Reading mutations in a nanobody designed against a DUF503 protein

The target is a DUF503 domain-containing protein from Bacillota.

Target sequence: MFAGICRLGLILPEGNSLKEKRNIVKSIIERLRHRFNISIAEVERHDALRRAGIGFAVVSNEKSHLEKLIHSVVNHIELDGRVEIEFIEQEIL

Starting nanobody, numbered sequentially along its chain: QVQLQESGGGLVQPGGSLRLSCAASGSIEDFMFVGWYRQPPGKQREWVATINKRMPDRYADSVKGRFAISRDNAKNTVYLQMNDLKPEDTAVYYCNAFGGARLSWGQGTQVTVSS

Predicted structure:
Amino acid sequence: MFAGICRLGLILPEGNSLKEKRNIVKSIIERLRHRFNISIAEVERHDALRRAGIGFAVVSNEKSHLEKLIHSVVNHIELDGRVEIEFIEQEIL
Amino acid sequence: QVQLQESGGGLVQPGGSLRLSCAASGSIEDFMFVGWYRQPPGKQREWVATINKRMPDRYADSVKGRFAISRDNAKNTVYLQMNDLKPEDTAVYYCNAFGGARLSWGQGTQVTVSS
């Protein structure tokens, strides 16, 4: 059994209020949770209007399947277009 | 599996410069992200800078304006140019990548900023 843990730093376009930022991040999390069998949450609450952190975890019996799934999740975030990814940290346990 | 190796660390005086290298054992053209991270003494590893295949480079606020990330696809290497170094920049520096190949952390390269 393998587990993948991913932490992503997100940056949003300028001009959003704190409420708008939180709604965008919540929307992204809900869409990802709907599409993927993952555990996902906001894990770093930034007071900065443009930054947020999200984390997700996933399990598989194959390490390569885990890596492909993580790549698919990241692609969906990039295709969303409302945020950019500043960094990705991953560990496979 | 692509391996990454950090180099270019050393001892430097405050205000000085260093260029770190992240050499890959294979092509880096398919990576979506290559990032630099650092672990200061007694602290957790923190993000420093990212070069993205399709998007602008990004920097942590603490290094913006002083550090510059770049890549050389012919050499399969990503660089971190560090200028105006400060004692708080003292850390072990790591690179990591995300994308088409499997990722792993390297051993890092030590940067020490001390008078």
């Amino acid at each position: 059994m393998f587990a993948g843990i991913c932490r992503l730093g997100l940056i949003l376009p300028e001009g959003n209020s704190l409420k708008e930022k939180r709604n965008i991040v919540k929307s992204i999390i809900e869409r990802l949770r709907h599409r993927f069998n993952i555990s996902i949450a906001e894990v770093e609450r930034h007071d900065a209007l443009r930054r947020a952190g999200i984390g997700f975890a996933v399990v598989s019996n194959e390490k390569s399947h885990l890596e492909k799934l993580i790549h698919s999740v990241v692609n969906h975030i990039e295709l969303d277009g409302r945020v950019e990814i500043e960094f990705i940290e991953q560990e496979i346990l | 599996q692509v391996q990454l190796q950090e180099s270019g660390g050393g001892l430097v005086q405050p205000g000085g410069s260093l260029r770190l290298s992240c050499a890959a054992s294979g092509s880096i053209e398919d990576f979506m992200f290559v990032g630099w991270y650092r672990q200061p003494p007694g602290k957790q590893r923190e993000w420093v800078a990212t070069i993205n295949k399709r998007m602008p480079d990004r920097y942590a606020d603490s290094v913006k304006g002083r550090f510059a990330i770049s890549r050389d696809n012919a050499k399969n290497t990503v660089y971190l140019q560090m200028n105006d170094l400060k004692p708080e920049d003292t850390a072990v520096y790591y690179c990591n990548a995300f994308g088409g190949a499997r990722l792993s952390w390297g051993q890092g390269t030590q940067v020490t900023v001390s008078s």

Every structure here is modelled, and every effect on binding is a computed judgment of the modelled interface, not a measurement.

What does Phe33Leu + Pro56Lys, in CDR1 and CDR2, do to the starting nanobody? Prediction: computed binding goes up sharply. Phe33 lay against the target's Glu78, Ile85 and Ile88, whereas the smaller leucine settles on Phe87 and Ile88, hydrophobic residues of a target strand. Lys56 brings a positive charge just within reach of the target's Glu84, and the binder's Gly100 gains backbone hydrogen bonding to His71 on the target helix. Neither mutation can be credited alone. This mutant becomes the template, the design that later mutants are built on and compared with.

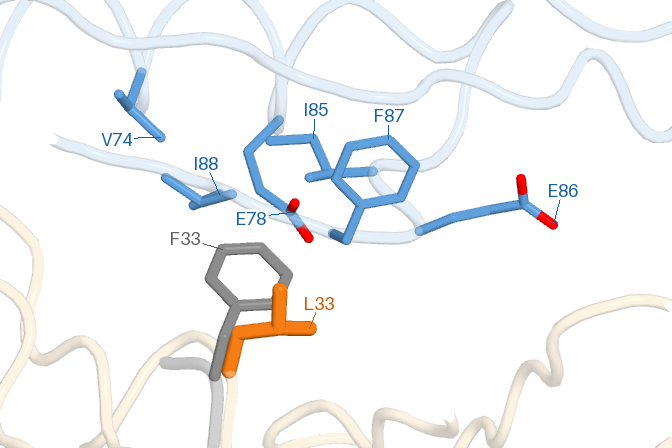
Phe33Leu beside the target's Glu78, Ile85, Phe87 and Ile88, with the old side chain gray, the new one orange and target residues blue. Dashes in these pictures mark polar contacts in a single prediction; the description keeps to bonds found in a majority of the models.

How does Leu33Thr + Gly100Tyr, in CDR1 and CDR3, compare? Prediction: it is a far poorer predicted binder. Threonine meets the target's Ile85 but gives up Phe87 and Ile88. Tyr100 only grazes the target's His71, without the glycine's hydrogen bonding, and the binder's Ala101 and Leu103 lose their backbone bonds to Gln90. Lost hydrophobic cover, a crowded loop or both may be responsible.

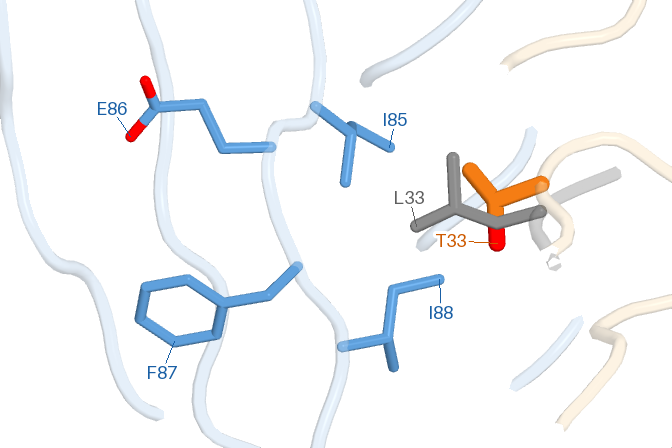
Leu33Thr with the target's Ile85, Glu86, Phe87 and Ile88.

What follows from Lys56Leu alone? Prediction: affinity decreases in the model. Leucine rests against the target's Glu84, which lysine hardly reached, but it offers a carboxylate neither charge nor a hydrogen bond. A polar partner probably suits this spot better.

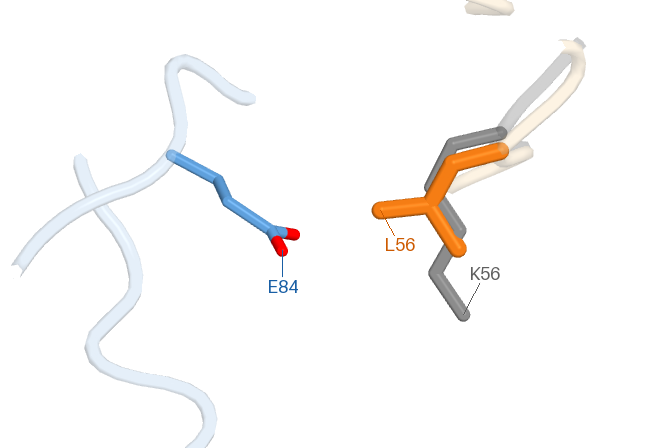
Lys56Leu next to the target's Glu84.

What happens with Arg58Gly in CDR2? Prediction: the mutant is less likely to bind, by the model. Arg58 lay across the target's Ile11 and Glu86 and formed a salt bridge with Glu84, while glycine keeps only a faint touch on Glu86. The binder's Asn52 and Arg54 take up Glu84, but this apparently cannot make up for the uncovered surface.

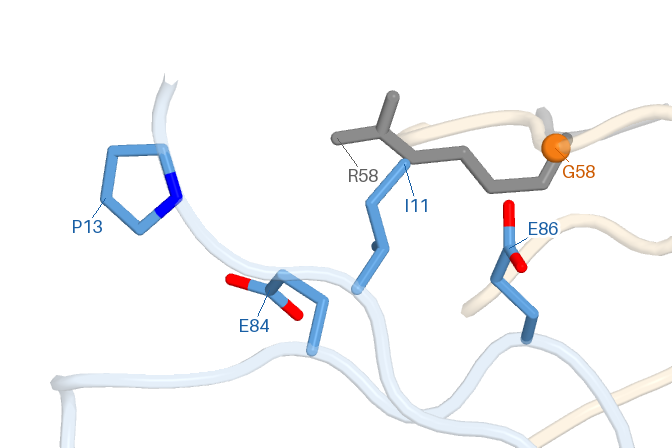
Arg58Gly with the target's Ile11, Pro13, Glu84 and Glu86.

And Arg58Phe, at the same position? Prediction: this mutant is a better predicted binder. The ring covers the target's Ile11, Glu84 and Glu86, a plausible fit because glutamate has a nonpolar stem beneath its charged tip. Arginine's salt bridge goes, but the binder's Arg54 and Lys56 now pair with Glu84. Position 58 thus seems to need broad coverage, with neighbors supplying the charge. Phe58 joins the template.

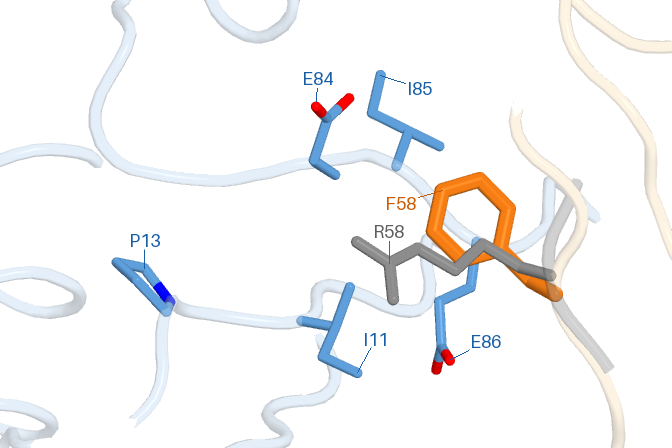
Arg58Phe with the target's Ile11, Pro13, Glu84, Ile85 and Glu86.

What is the effect of Leu103Ile in CDR3? Prediction: computed binding stays about level. Leu103 touched the target's Glu89 and Gln90, with a backbone hydrogen bond to the latter, and isoleucine holds no consistent contact. New contacts elsewhere may compensate, including a salt bridge from the binder's framework Arg45 to the target's Glu91. The template keeps leucine.

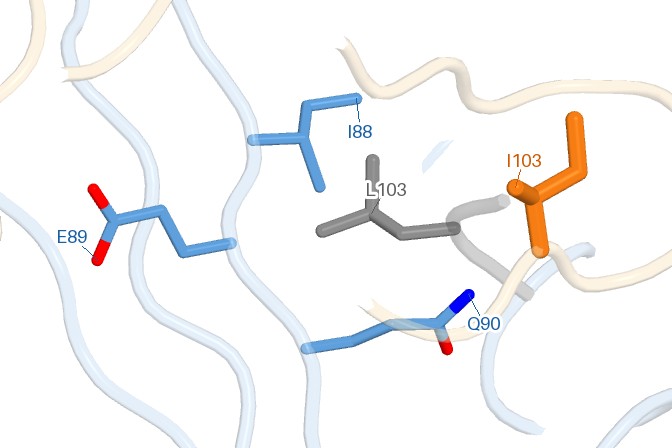
Leu103Ile near the target's Ile88, Glu89 and Gln90.

How does the CDR2 pair Asn52Ser + Tyr59Thr fare? Prediction: computed binding goes down. Asn52 only brushed the target's Glu84, and the shorter serine falls out of contact. Thr59 loses the backbone hydrogen bond that Tyr59 made to the target's Arg51. Threonine has the same backbone atoms, so tyrosine may have helped position them, though the two mutations cannot be separated.

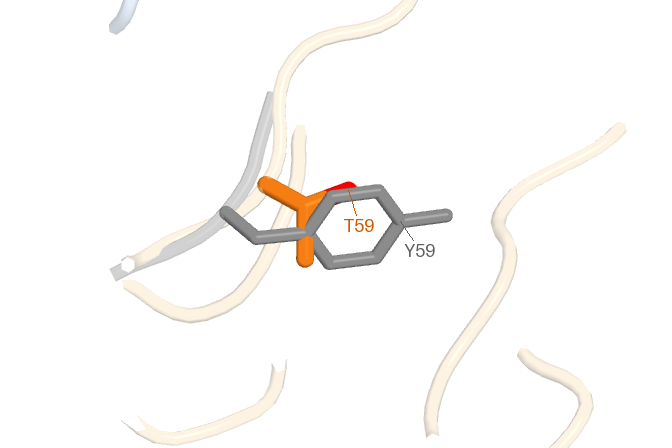
Tyr59Thr, with no target residue near enough to be drawn.

What about Lys56His? Prediction: affinity is essentially unchanged in the model. The salt bridge to the target's Glu84 gives way to a hydrogen bond and close contact with the same residue, and the binder's Asn52 also bonds to it. Taken with the leucine mutant, this suggests that a hydrogen-bonding side chain can stand in for a full charge here. Lys56 stays.

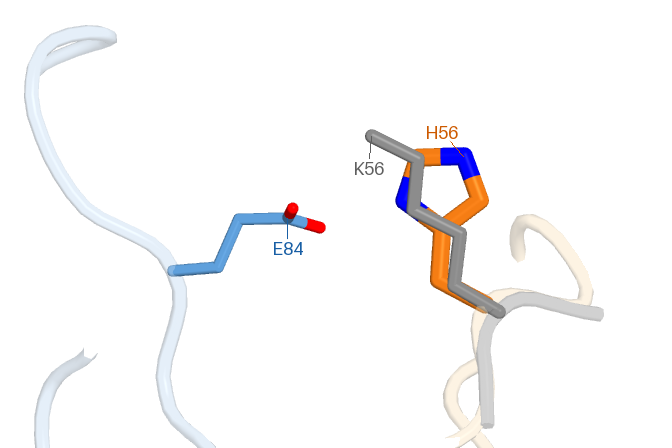
Lys56His next to the target's Glu84.

What does Phe98Leu + Arg102Trp do in CDR3? Prediction: the pair is computed to be unfavorable. Leu98 keeps the target's Val74 and adds His71, but no longer spans from the helix to Ile88 on the strand. Trp102 lies against the target's Gln90, abandoning arginine's salt bridge with Glu67 and its contact with Ile92. Either loss could outweigh the relief of removing a positive charge near the target's Lys63.

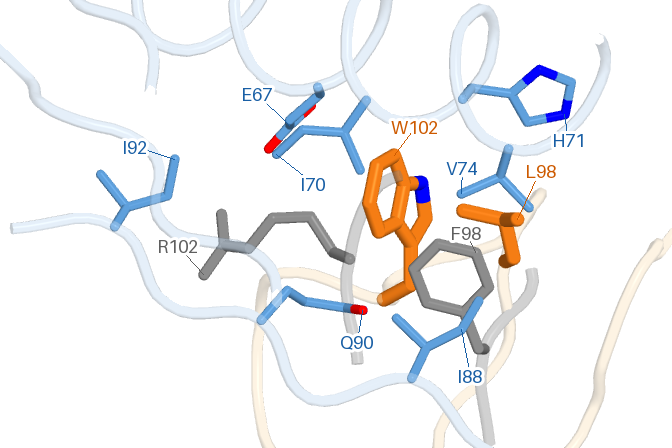
Phe98Leu + Arg102Trp with the target's Glu67, His71, Val74, Ile88, Gln90 and Ile92.

Where does Phe58Ile lead? Prediction: to a poorer predicted binder. Isoleucine still meets the target's Glu84 and Glu86 but misses Ile11, and the binder's Tyr37 loses its hold on Ile88 and Glu89. Being hydrophobic is apparently not enough at position 58, and the reach of the flat ring seems to matter.

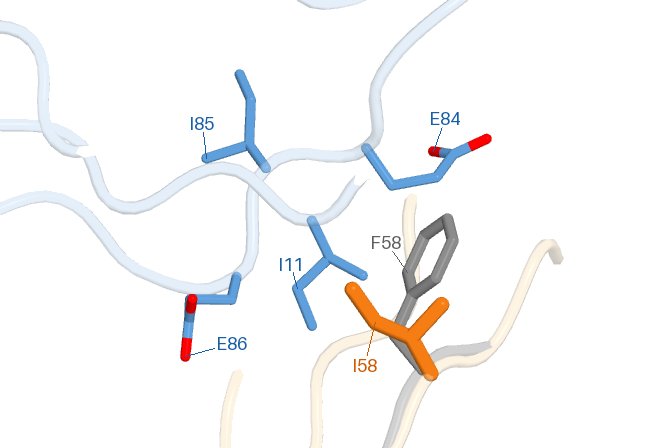
Phe58Ile with the target's Ile11, Glu84 and Glu86, the old binder superimposed on the new pose.

What comes of Thr50Asn + Phe58Asn, both in CDR2? Prediction: computed affinity decreases steeply. Asn50 preserves the hydrogen bond to the backbone of the target's Glu86 but not threonine's snug contact with that residue. Asn58 touches Ile11 while leaving both glutamates, and the binder's Lys56 loses its salt bridge to Glu84. Reaching Ile11 does not appear sufficient, although Asn50 may share the cost.

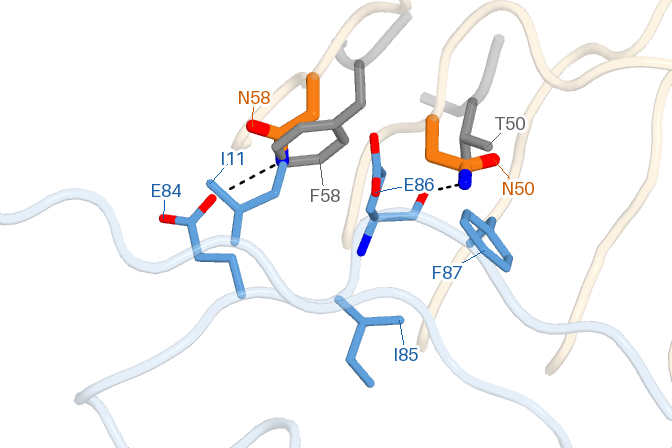
Thr50Asn + Phe58Asn with the target's Ile11, Glu84, Glu86 and Phe87.

How does Phe58Pro + Leu103Ile turn out? Prediction: the mutant is much less likely to bind, by the model. Of the ring's partners on the target, proline retains only Glu86, and the salt bridge from the binder's Lys56 to Glu84 disappears. Ile103 this time keeps the backbone bond to the target's Gln90. Since Leu103Ile alone made little difference, the short, rigid proline is the likelier cause.

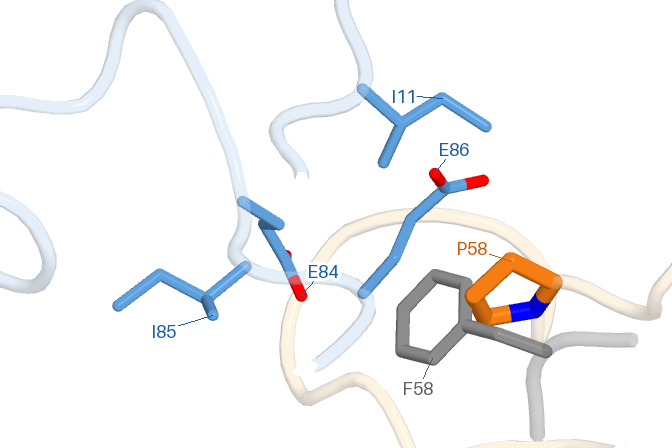
Phe58Pro with the target's Ile11, Glu84, Ile85 and Glu86.

What does Asn52Trp bring? Prediction: computed binding goes down. Where asparagine hardly met the target, tryptophan presses against Glu78 and Ile85 and hydrogen bonds to the Ile85 backbone. However, the nanobody sits differently: its Leu33 leaves the target's Phe87, its Arg54 leaves Glu84, and its Gly100 loses the bond to His71. The bulky ring may win its contacts by displacing more useful ones.

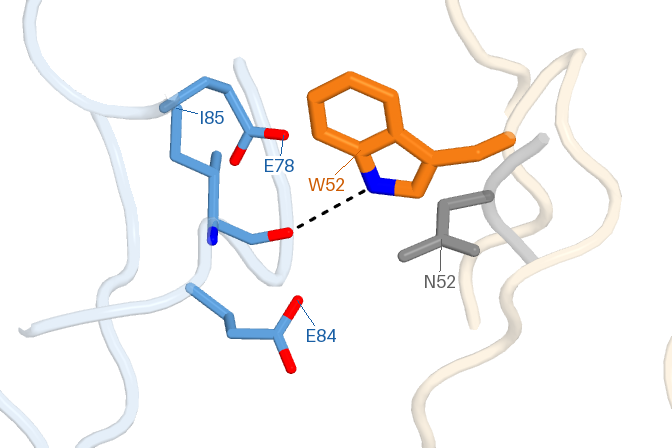
Asn52Trp with the target's Glu78, Glu84 and Ile85.

What is the result of Ala101Gly in CDR3? Prediction: the change is computed to be favorable. Glycine gives up alanine's contact with the target's Glu67 but retains the backbone hydrogen bond to Gln90. The binder's Phe98 now reaches Ile70, its Arg102 moves clear of the like-charged Lys63, and its Tyr37 bonds to Glu89 instead of the Ile88 backbone, while Gly100 lets go of His71. A more flexible loop may seat better, though the contacts alone do not establish why. Gly101 is carried into the template.

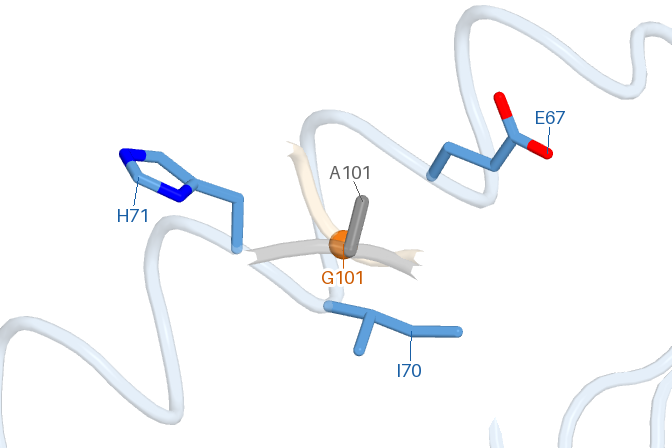
Ala101Gly near the target's Glu67, Ile70 and His71.

How does Gly100Ala + Gly101Pro, in the same loop, compare? Prediction: modelled affinity decreases. Ala100 makes firmer contact with the target's His71 than glycine did, but Pro101 only skims Glu67 and Lys68. The backbone bonds from binder positions 101 and 103 to the target's Gln90 are lost. Proline lacks a backbone NH and stiffens the chain, which could explain this, but the alanine may contribute.

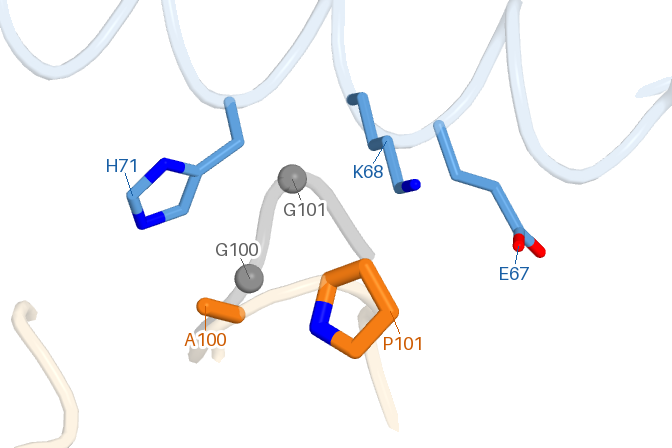
Gly100Ala + Gly101Pro with the target's Glu67, Lys68 and His71, the old binder superimposed on the new pose.

What does Asn52Lys do? Prediction: the mutant is about as likely to bind as the template, by the model. Asparagine sat at the fringe of the target's Glu78 and Glu84, whereas lysine forms salt bridges with both and bonds to the Ile85 backbone. Meanwhile the binder's Arg54 loses Glu78 and its Leu33 loses Phe87. The new charge may largely take over a job already being done, and Asn52 remains.

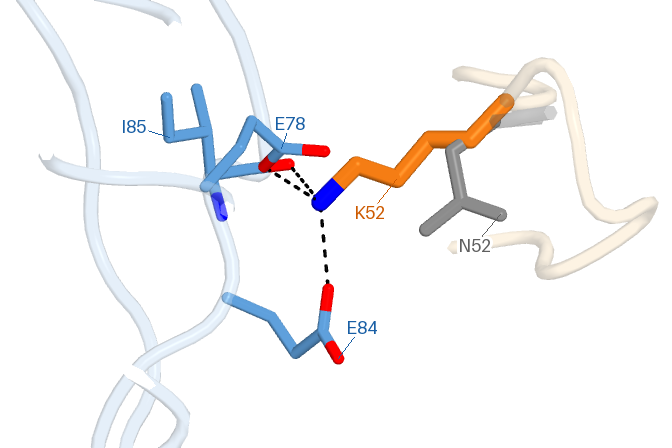
Asn52Lys with the target's Glu78, Glu84 and Ile85.

The best design overall carries Phe33Leu + Pro56Lys + Arg58Phe + Ala101Gly. It is a far better predicted binder than the starting nanobody, and its interface is modelled with confidence.

Final sequence: QVQLQESGGGLVQPGGSLRLSCAASGSIEDFMLVGWYRQPPGKQREWVATINKRMKDFYADSVKGRFAISRDNAKNTVYLQMNDLKPEDTAVYYCNAFGGGRLSWGQGTQVTVSS

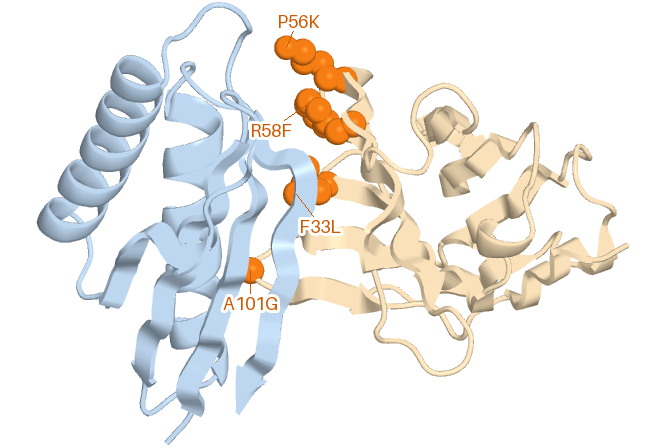
The whole final complex, with the target pale blue, the binder pale orange and side chains that differ from the start as orange spheres.

For this target, the predictions favor hydrophobic cover along the strand and the neighboring helix. The clearest preference is phenylalanine at binder position 58, spanning the target's Ile11, Glu84 and Glu86. The binder's Leu33 covers Ile85, Phe87 and Ile88, and its Phe98 links Ile70 and Val74 to Ile88, although both positions were varied only alongside others. The binder's Tyr37, Trp47 and Thr50 line the strand from Glu86 to Glu89.

Around that core, the favored design answers the target's charges: Arg54 faces Glu78 and Glu84, Lys56 faces Glu84, Arg102 faces Glu67, and Asp61 faces Arg51. Histidine serves about equally at binder position 56. In CDR3, glycine is preferred at 101, with backbone bonds to the target's Gln90, and either leucine or isoleucine fits at 103.

The predictions argue against smaller side chains at binder position 58, leucine at 56 and tryptophan at 52, and, less directly, against bulk or rigidity at 100 and 101. Extra contacts at position 52 bring no computed gain, probably because they come at the expense of existing ones.